A binder for this site on chorismate mutase, from an unclassified Gemmatimonadota bacterium, faced a mixed chemical surface. Along a target helix, exposed leucines and a valine lay among arginines, lysine, histidines and glutamate. Covering nonpolar side chains is generally favorable, but taking water away from neighboring charges is costly unless they receive new partners.

The target sequence was: MAHSPLSRPLSTPSARQIEHCRAEIDHVDRVLVRLLNLRARLALKVAGLKRGAGLPLHAPGREREVLRNVTEANPGPLDRAAVAKLFRLAIRESRRLEENDKGGGRSART

The starting design, a 64-residue minibinder, was: SEEEEEDEEIRREILEIIREMIEGFFSHYRYRIENGLITDEELREKLRQLLKRIRGLLKIAENL

Structure prediction before any mutation:
């Protein structure tokens, strides 16, 4: 049963505004994907520098420092918990990438 | 060298990010300007914010 007094409008002013916002979200998502990959490339560079200097790849407290930085920089509307959740995933995926950089082993040997 | 190739990829990706940000900025604000949804002062402030972010990205590329 239709609720509209009109025969189901397919392209109302609100529908066009929604489509426009979705297109803007799609663009933002393309930038976000590129920024996540830039972050991953910088993480790989740091991992390489640590290997060359004989430093451990995983420093205790770095994840906590990153989470503090991003939650403090967060203007909203996402809350602190949401931002922290997203960055924990980004850190996790960067670590997987760093561990697979050599191509053979599944885990660090030292 | 492998390090030079890695740095070149980082620079290239930074340029692509900047291009996407600029394209999105003009696409978004053209609509708002054409429909009277933004003042000159608001637009100037949004442009200032965009340029600040671009400067930050360029600084990463400079420090490679």
């Amino acid at each position: 049963m239709a609720h509209s007094p009109l025969s189901r409008p397919l392209s109302t002013p609100s529908a066009r505004q929604i489509e426009h916002c979705r297109a803007e979200i799609d663009h933002v998502d393309r930038v976000l994907v590129r920024l996540l990959n830039l972050r991953a490339r910088l993480a790989l560079k740091v991992a390489g520098l640590k290997r060359g200097a004989g430093l451990p790849l995983h420093a205790p407290g770095r994840e906590r420092e990153v989470l503090r930085n991003v939650t403090e920089a967060n203007p909203g509307p996402l809350d602190r918990a949401a931002v922290a959740k997203l960055f924990r995933l980004a850190i996790r995926e960067s670590r997987r990438l760093e561990e697979n950089d050599k191509g053979g082993g599944r885990s660090a040997r030292t | 060298s492998e390090e030079e190739e890695e740095d070149e990829e980082i620079r290239r990706e930074i340029l692509e990010i900047i291009r996407e940000m600029i394209e999105g900025f003009f696409s978004h604000y053209r609509y708002r300007i054409e429909n009277g949804l933004i003042t000159d002062e608001e637009l100037r402030e949004k442009l200032r914010q965009l340029l600040k972010r671009i400067r930050g990205l360029l600084k990463i590329a400079e420090n490679l």

The binder's first helix ran along the site. Its I10, I14, I17 and M21 covered the target's nonpolar strip of V31, L35, L38 and L42, while its D7, E9 and E13 paired with target K45, R41 and R34, respectively. All structures and changes in binding described here were computed from predicted interfaces, not measured. Each step made substitutions in the baseline, the best binder design up to that point.

## Step 1: R32K

R32K left the binder's predicted hold on the target about as it was. Neither arginine nor lysine made a lasting target contact from this position in the first helix, and the exchange preserved the positive charge. The starting design remained the baseline.

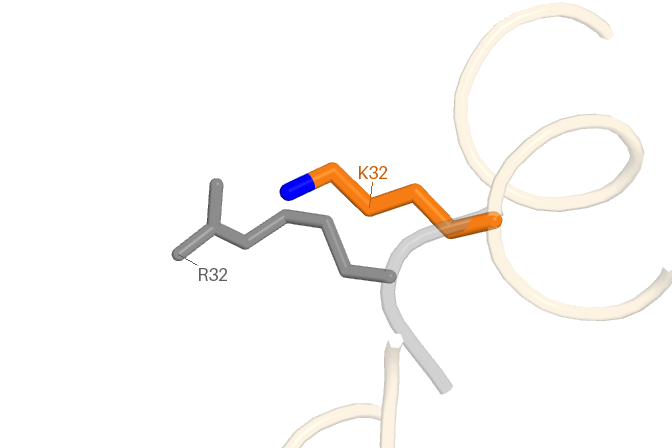
R32K is shown with the old side chain gray and the new one orange; target residues, blue in close-ups, are too distant to appear here. Only one of the repeated predictions is pictured each time, with dashes for its possible hydrogen bonds; the text counts only contacts that most of the models share.

## Step 2: E13Y and H28R

Following E13Y and H28R, the complex was predicted to be less stable. Binder E13 had formed a salt bridge with target R34, and binder H28 a hydrogen bond with target E24. The variant could not be placed reliably, so its contacts were unknown. Losing the acid beside R34 was a plausible cost, but either substitution could have been responsible, and both were discarded.

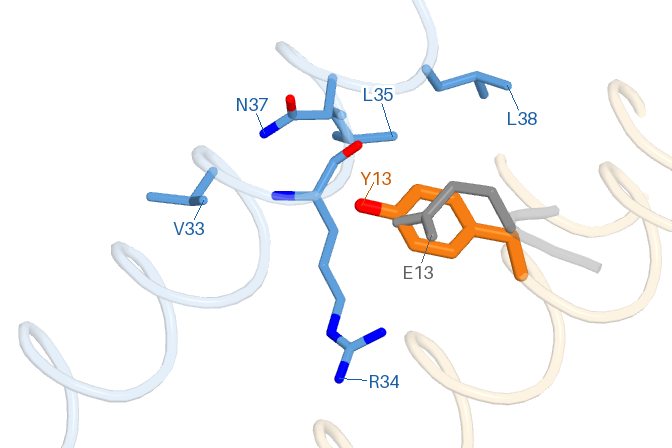
E13Y is shown with target V33, R34, L35, N37 and L38.

## Step 3: E16P and I17V

E16P and I17V made the design a weaker binder in the prediction. Binder E16 had rested against target R34, and I17 against R34, L35 and L38. No dependable bound arrangement emerged afterward. Proline lacks the amide hydrogen that a helix needs, and valine has less reach than isoleucine, so either may have disturbed the center of the interface. Neither was kept.

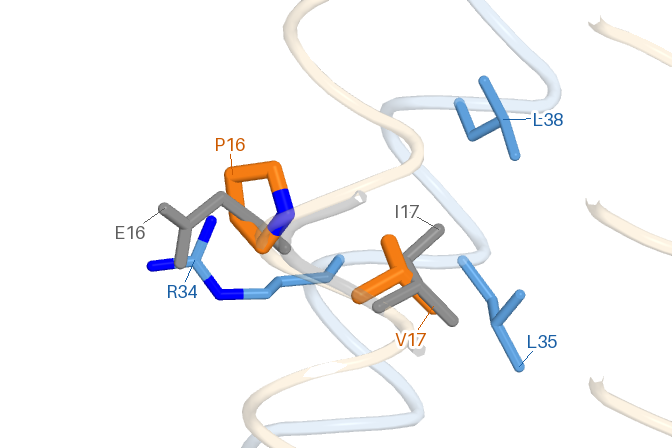
I17V and E16P are shown with target R34, L35 and L38.

## Step 4: E6L

E6L left the modelled grip essentially unchanged. Near the start of the first helix, the glutamate had touched target K45 and hydrogen-bonded to its backbone. Leucine instead lay against target R41, L44 and K45. Broader nonpolar contact apparently offset the lost hydrogen bond, and the baseline stayed as it was.

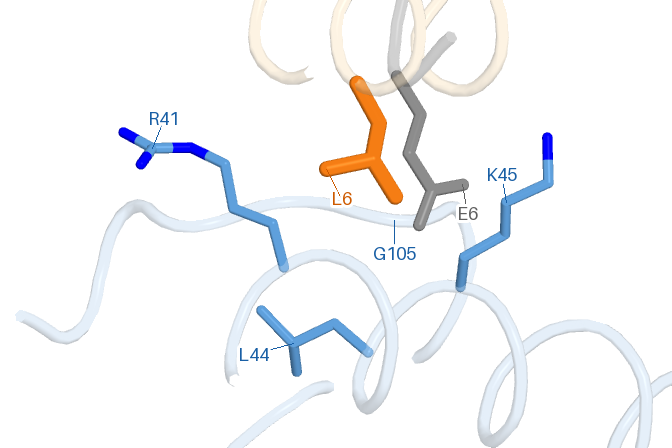
E6L is shown with target R41, L44, K45 and G105.

## Step 5: I14L and Y31N

With I14L and Y31N, the computed complex was less stable. Binder I14 had met target L38, and binder Y31 had leaned on target H20, but the variant's placement was uncertain. Altered branching at position 14 or removal of the ring at 31 could each have spoiled the fit. The pair was set aside.

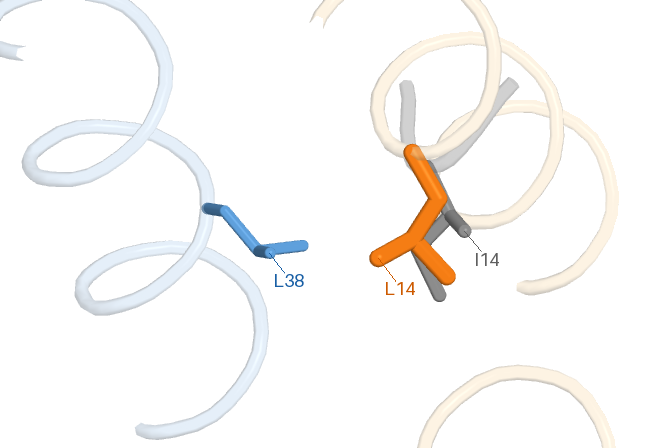
I14L is shown with target L38.

## Step 6: R12E and H28F

R12E and H28F produced a stronger predicted binder, which became the baseline. Binder position 12 made no persistent target contact in either form. At 28, phenylalanine gave up histidine's hydrogen bond to target E24 but still lay against that residue. Elsewhere, binder E2 gained a salt bridge to target R106. The less polar ring may have been easier to bury, or the added negative charge may have suited an arginine-rich site; their contributions were not separated.

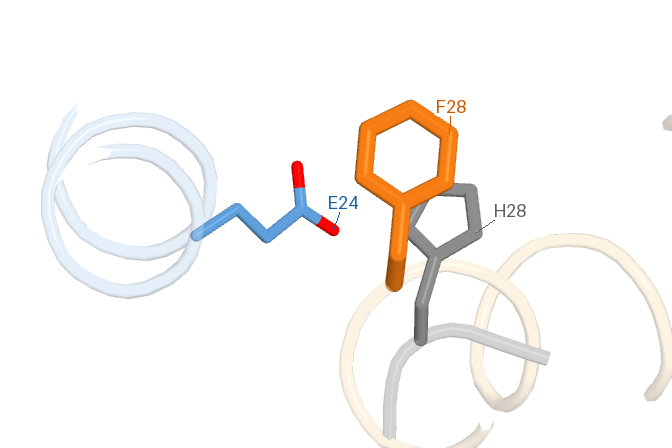
H28F is shown with target E24.

## Step 7: E13W and F28L

E13W and F28L loosened the predicted hold. Tryptophan spread over target R34, N37, L38 and R41 and hydrogen-bonded to the R34 backbone, but the salt bridge to R34 disappeared. Leucine at 28 still touched target E24. Binder I10 and E20 gained contacts with target K45 and R34, respectively, while binder E2 lost R106 and E16 lost R34. The wider coverage apparently failed to repay the loss of the charge, the phenyl ring or both, and the baseline stood.

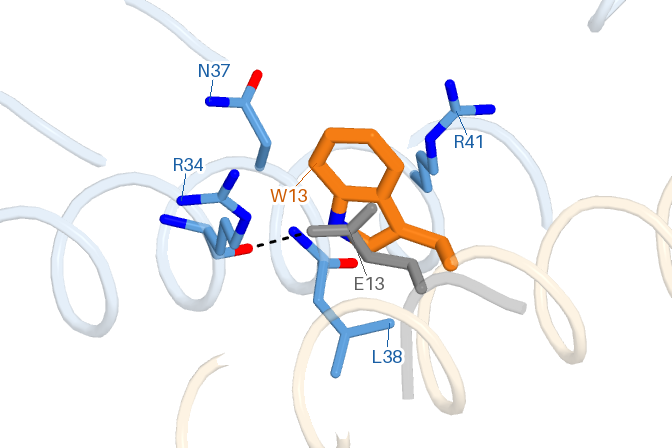
E13W is shown with target R34, N37, L38 and R41.

## Step 8: E6L

Following E6L on the current baseline, the modelled complex was more stable, and the substitution was carried forward. Leucine again met target R41, L44 and K45. Binder I10 and L64 also picked up contact with K45, although the bridge from binder E2 to target R106 was lost.

Unlike in step 4, the glutamate being replaced had no hydrogen bond to K45. Leucine may therefore have gained the same nonpolar contact at a smaller price, an example of how a substitution's value depends on its background.

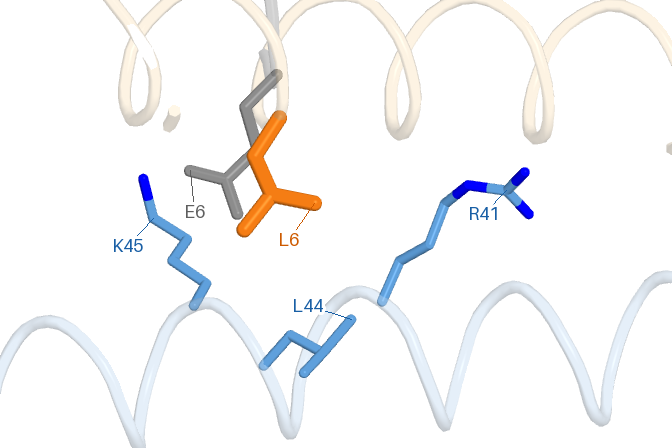
E6L is shown with target R41, L44 and K45.

## Step 9: L37I and L43Y

L37I and L43Y gave a binder predicted to be about equally good. In the binder's loop, residue 37 only grazed target Q17 as either isomer, and residue 43 in the second helix never engaged the target consistently. With little apparently changed at the interface, neither substitution was adopted.

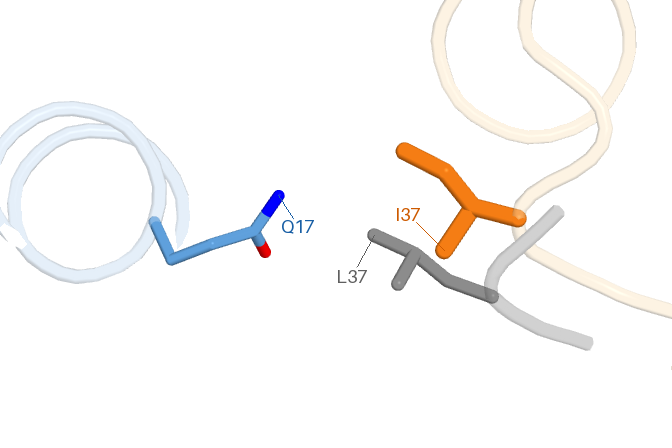
L37I is shown with target Q17.

## Step 10: E13D and R32G

E13D and R32G left the computed hold looser. In this baseline, binder E13 formed salt bridges to target R34 and R41, and binder R32 had come to pair with target E24. The shorter aspartate kept R41 and contact with L38 but no longer reached R34, while glycine lost E24. New contacts from binder I10 to target L38, and from binder L37 to target Q17 and H20, evidently did not compensate. Either lost bridge, or glycine's flexibility in a helix, could have mattered. Both substitutions were dropped.

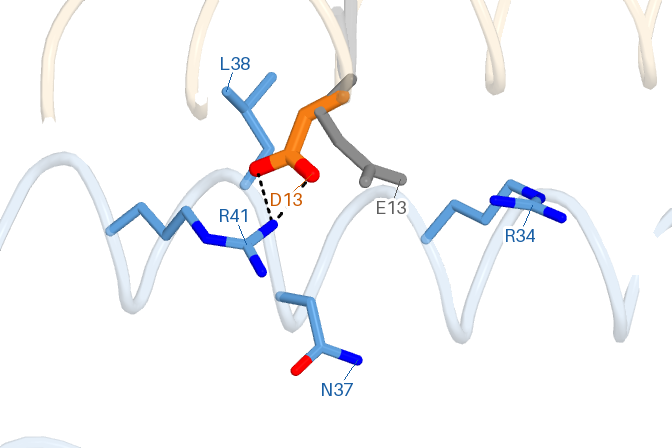
E13D is shown with target R34, N37, L38 and R41.

## Step 11: M21K

After M21K, the complex was expected to be less stable, so methionine was retained. Both side chains lay against target V31, and the contacts alone did not explain the difference. The likely cost was chemical: lysine brought a charge to a nonpolar patch that offered it no partner.

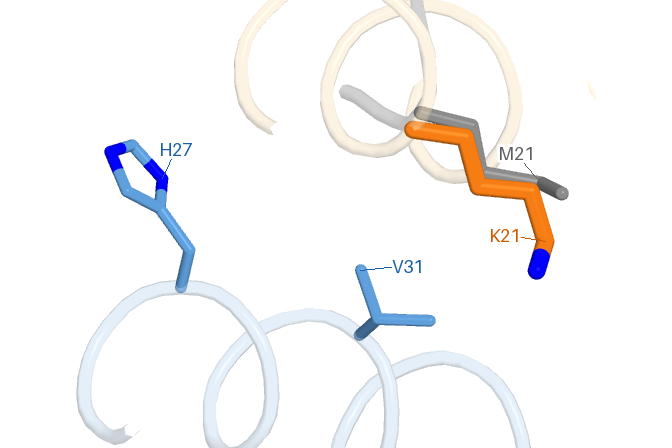
M21K is shown with target H27 and V31.

## Step 12: S27K

S27K left the design a stronger binder by prediction and joined the baseline. Neither serine nor lysine held a contact with the target, so no direct interaction accounted for the gain. Lysine favors helices more than serine does and may have steadied the binder's first helix.

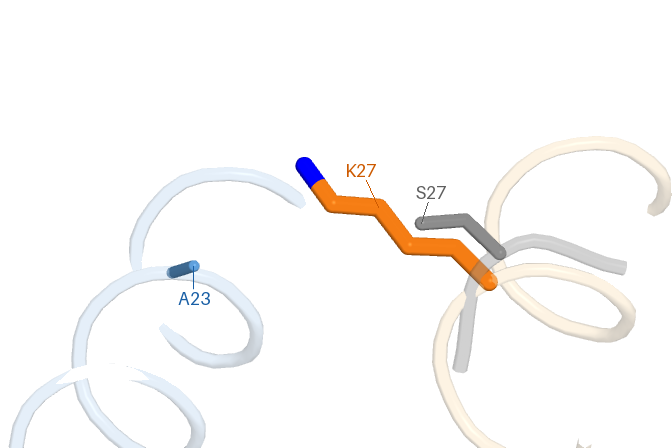
S27K is shown with target A23.

## Step 13: E16A and M21K

E16A and M21K made the predicted hold far looser. Binder E16 had by now formed a salt bridge with target R34, and M21 covered target V31; the variant had no trustworthy bound structure. M21K had already been unfavorable alone, and removing a nearby bridge may have made it harder to tolerate. The pair was rejected.

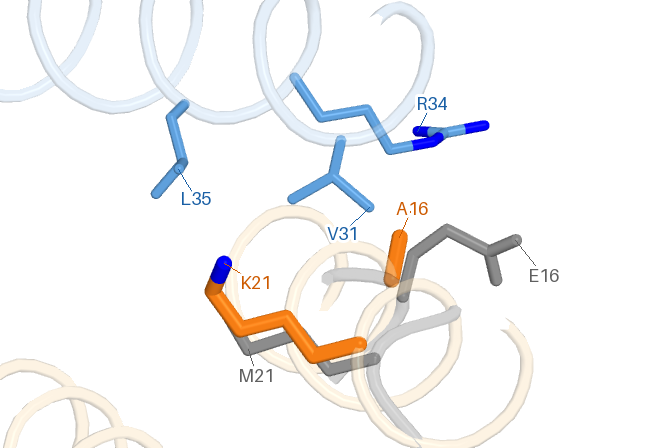
M21K and E16A, laid onto the earlier design's pose, are shown with target V31, R34 and L35.

## Step 14: E16A

Following E16A alone, the modelled complex was about equally stable, and the baseline was unchanged. Alanine lost the salt bridge to target R34 but stayed in contact with it. That bridge thus seemed dispensable, perhaps because binder E13 also served R34. The large loss in step 13 probably arose from M21K or from the combination.

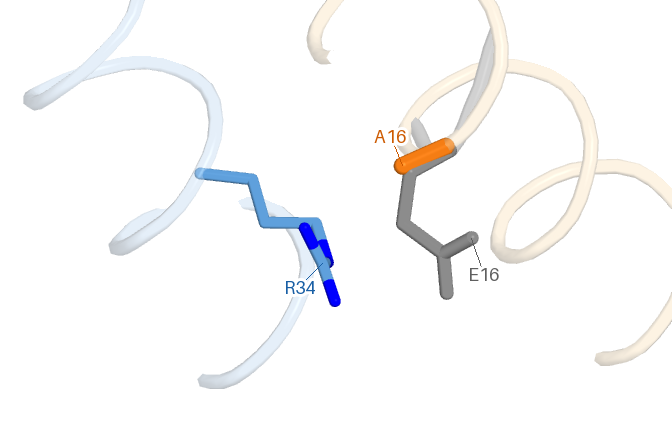
E16A is shown with target R34.

## Step 15: R32Y

R32Y yielded a weaker predicted binder and was not kept. Tyrosine lay against target H20 and E24, replacing arginine's salt bridge to E24 with a hydrogen bond. Farther along, binder E13 lost its close packing against target R34. A neutral ring appeared to be a poorer partner for E24 than a positive side chain, even though it touched more of the target.

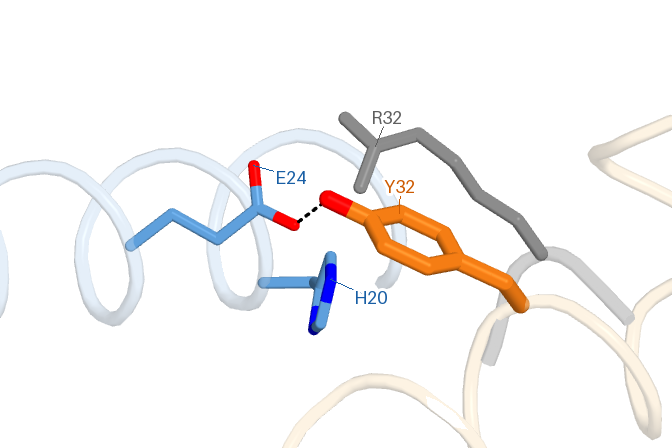
R32Y is shown with target H20 and E24.

## Step 16: E16T and Y31N

E16T and Y31N slackened the computed grip. Threonine touched target R34 without a salt bridge, asparagine only brushed target H20, and binder I60 lost contact with target L42. Since alanine had been tolerated at 16, suspicion fell on the missing tyrosine ring, although threonine's poor fit to helices could also have contributed. Neither substitution went forward.

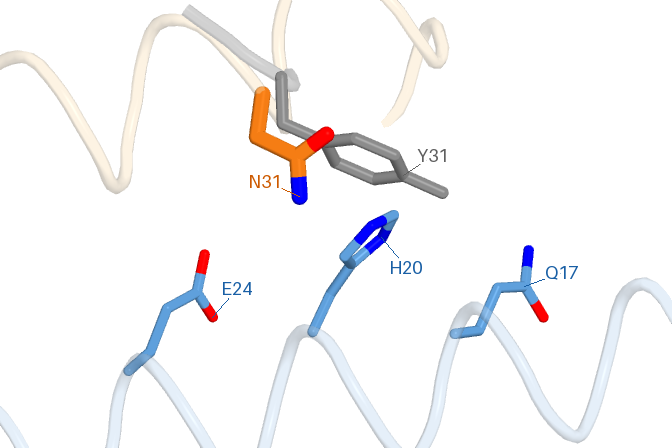
Y31N is shown with target Q17, H20 and E24.

## Step 17: M21K and R32K

With M21K and R32K, the complex lost predicted stability, and the baseline was retained. Lysine at 32 preserved the salt bridge to target E24, and lysine at 21 still met target V31. In light of step 11, the charge beside that valine was the more probable cause.

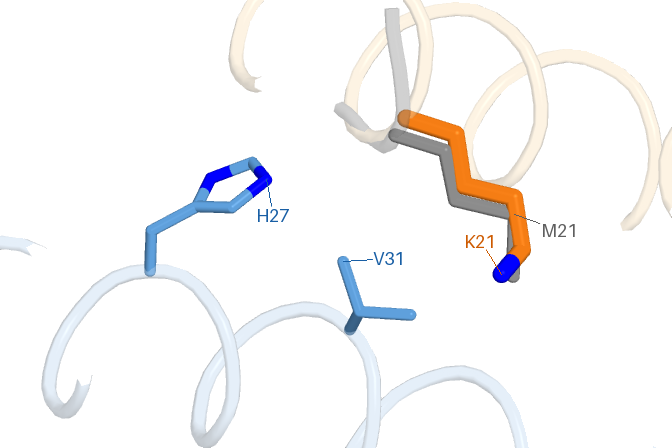
M21K is shown with target H27 and V31.

## Step 18: Y29S and K52R

Y29S and K52R made the design a stronger binder in the model, and both entered the baseline. Neither position 29 in the first helix nor 52 in the second had a sustained target contact before or after. The contacts left this gain unexplained, though an indirect effect on the binder's fold was possible.

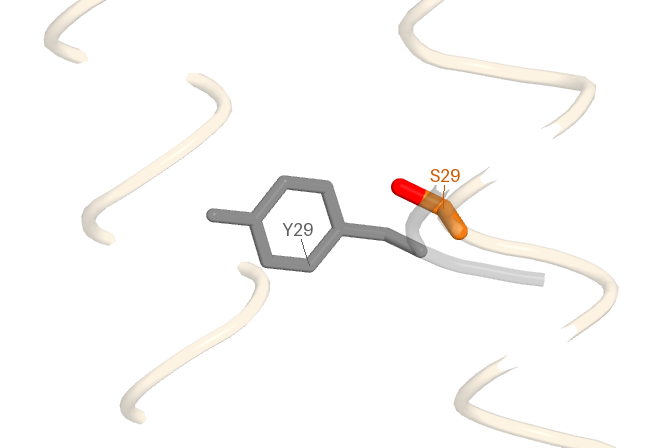
Y29S is shown, with no target residue near enough to be drawn.

## Step 19: L6G and E13D

L6G and E13D left the expected hold looser, and both were discarded. Glycine gave up leucine's contacts with target R41, L44 and K45. Aspartate paired with target R41 but abandoned R34 and L38, which glutamate had reached. Both shortened side chains plausibly contributed, in unknown proportions.

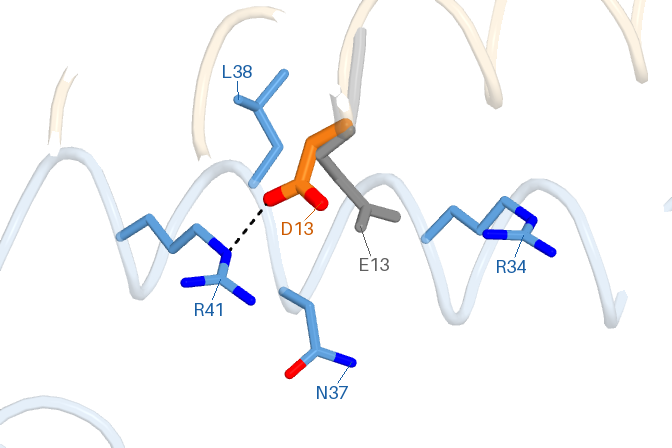
E13D is shown with target R34, N37, L38 and R41.

## The final design

The best design was the baseline from step 18, carrying E6L, R12E, S27K, H28F, Y29S and K52R. It was predicted to bind far better than the starting design, and its interface was modelled with confidence.

Its sequence was: SEEEELDEEIREEILEIIREMIEGFFKFSRYRIENGLITDEELREKLRQLLRRIRGLLKIAENL

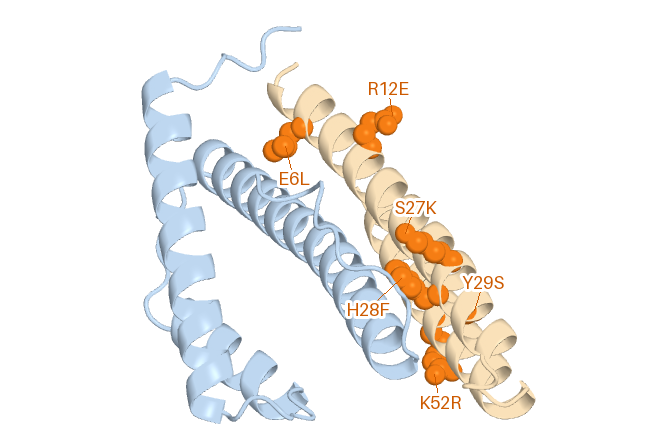
The whole final complex is shown with the target pale blue, the binder pale orange and the side chains that differ from the start as orange spheres.

The predictions favored a helix with a nonpolar center: binder I10, I14, I17 and M21 over target V31, L35, L38 and L42, supported by binder I60. At one end, leucine at 6 suited target L44 and the hydrocarbon stems of R41 and K45, though it helped in only one background. At the other, binder F28 covered target H20, A23, E24 and H27, and Y31 met H20. The case for these rings rested only on paired substitutions.

Around that center, the predictions favored complementary charges with enough reach, notably glutamate at 13 for target R34 and a positive residue at 32 for target E24. Binder D7, E9 and E20 also paired with target K45, R41 and R30 but were never varied, whereas position 16 tolerated alanine. Positions without direct contacts also mattered, as lysine at 27 showed. The changes to avoid, by these predictions, were lysine at 21 and tyrosine at 32 and, less certainly, a shorter or aromatic residue at 13, removal of the rings at 28 and 31, and proline or glycine substitutions in the binding helix.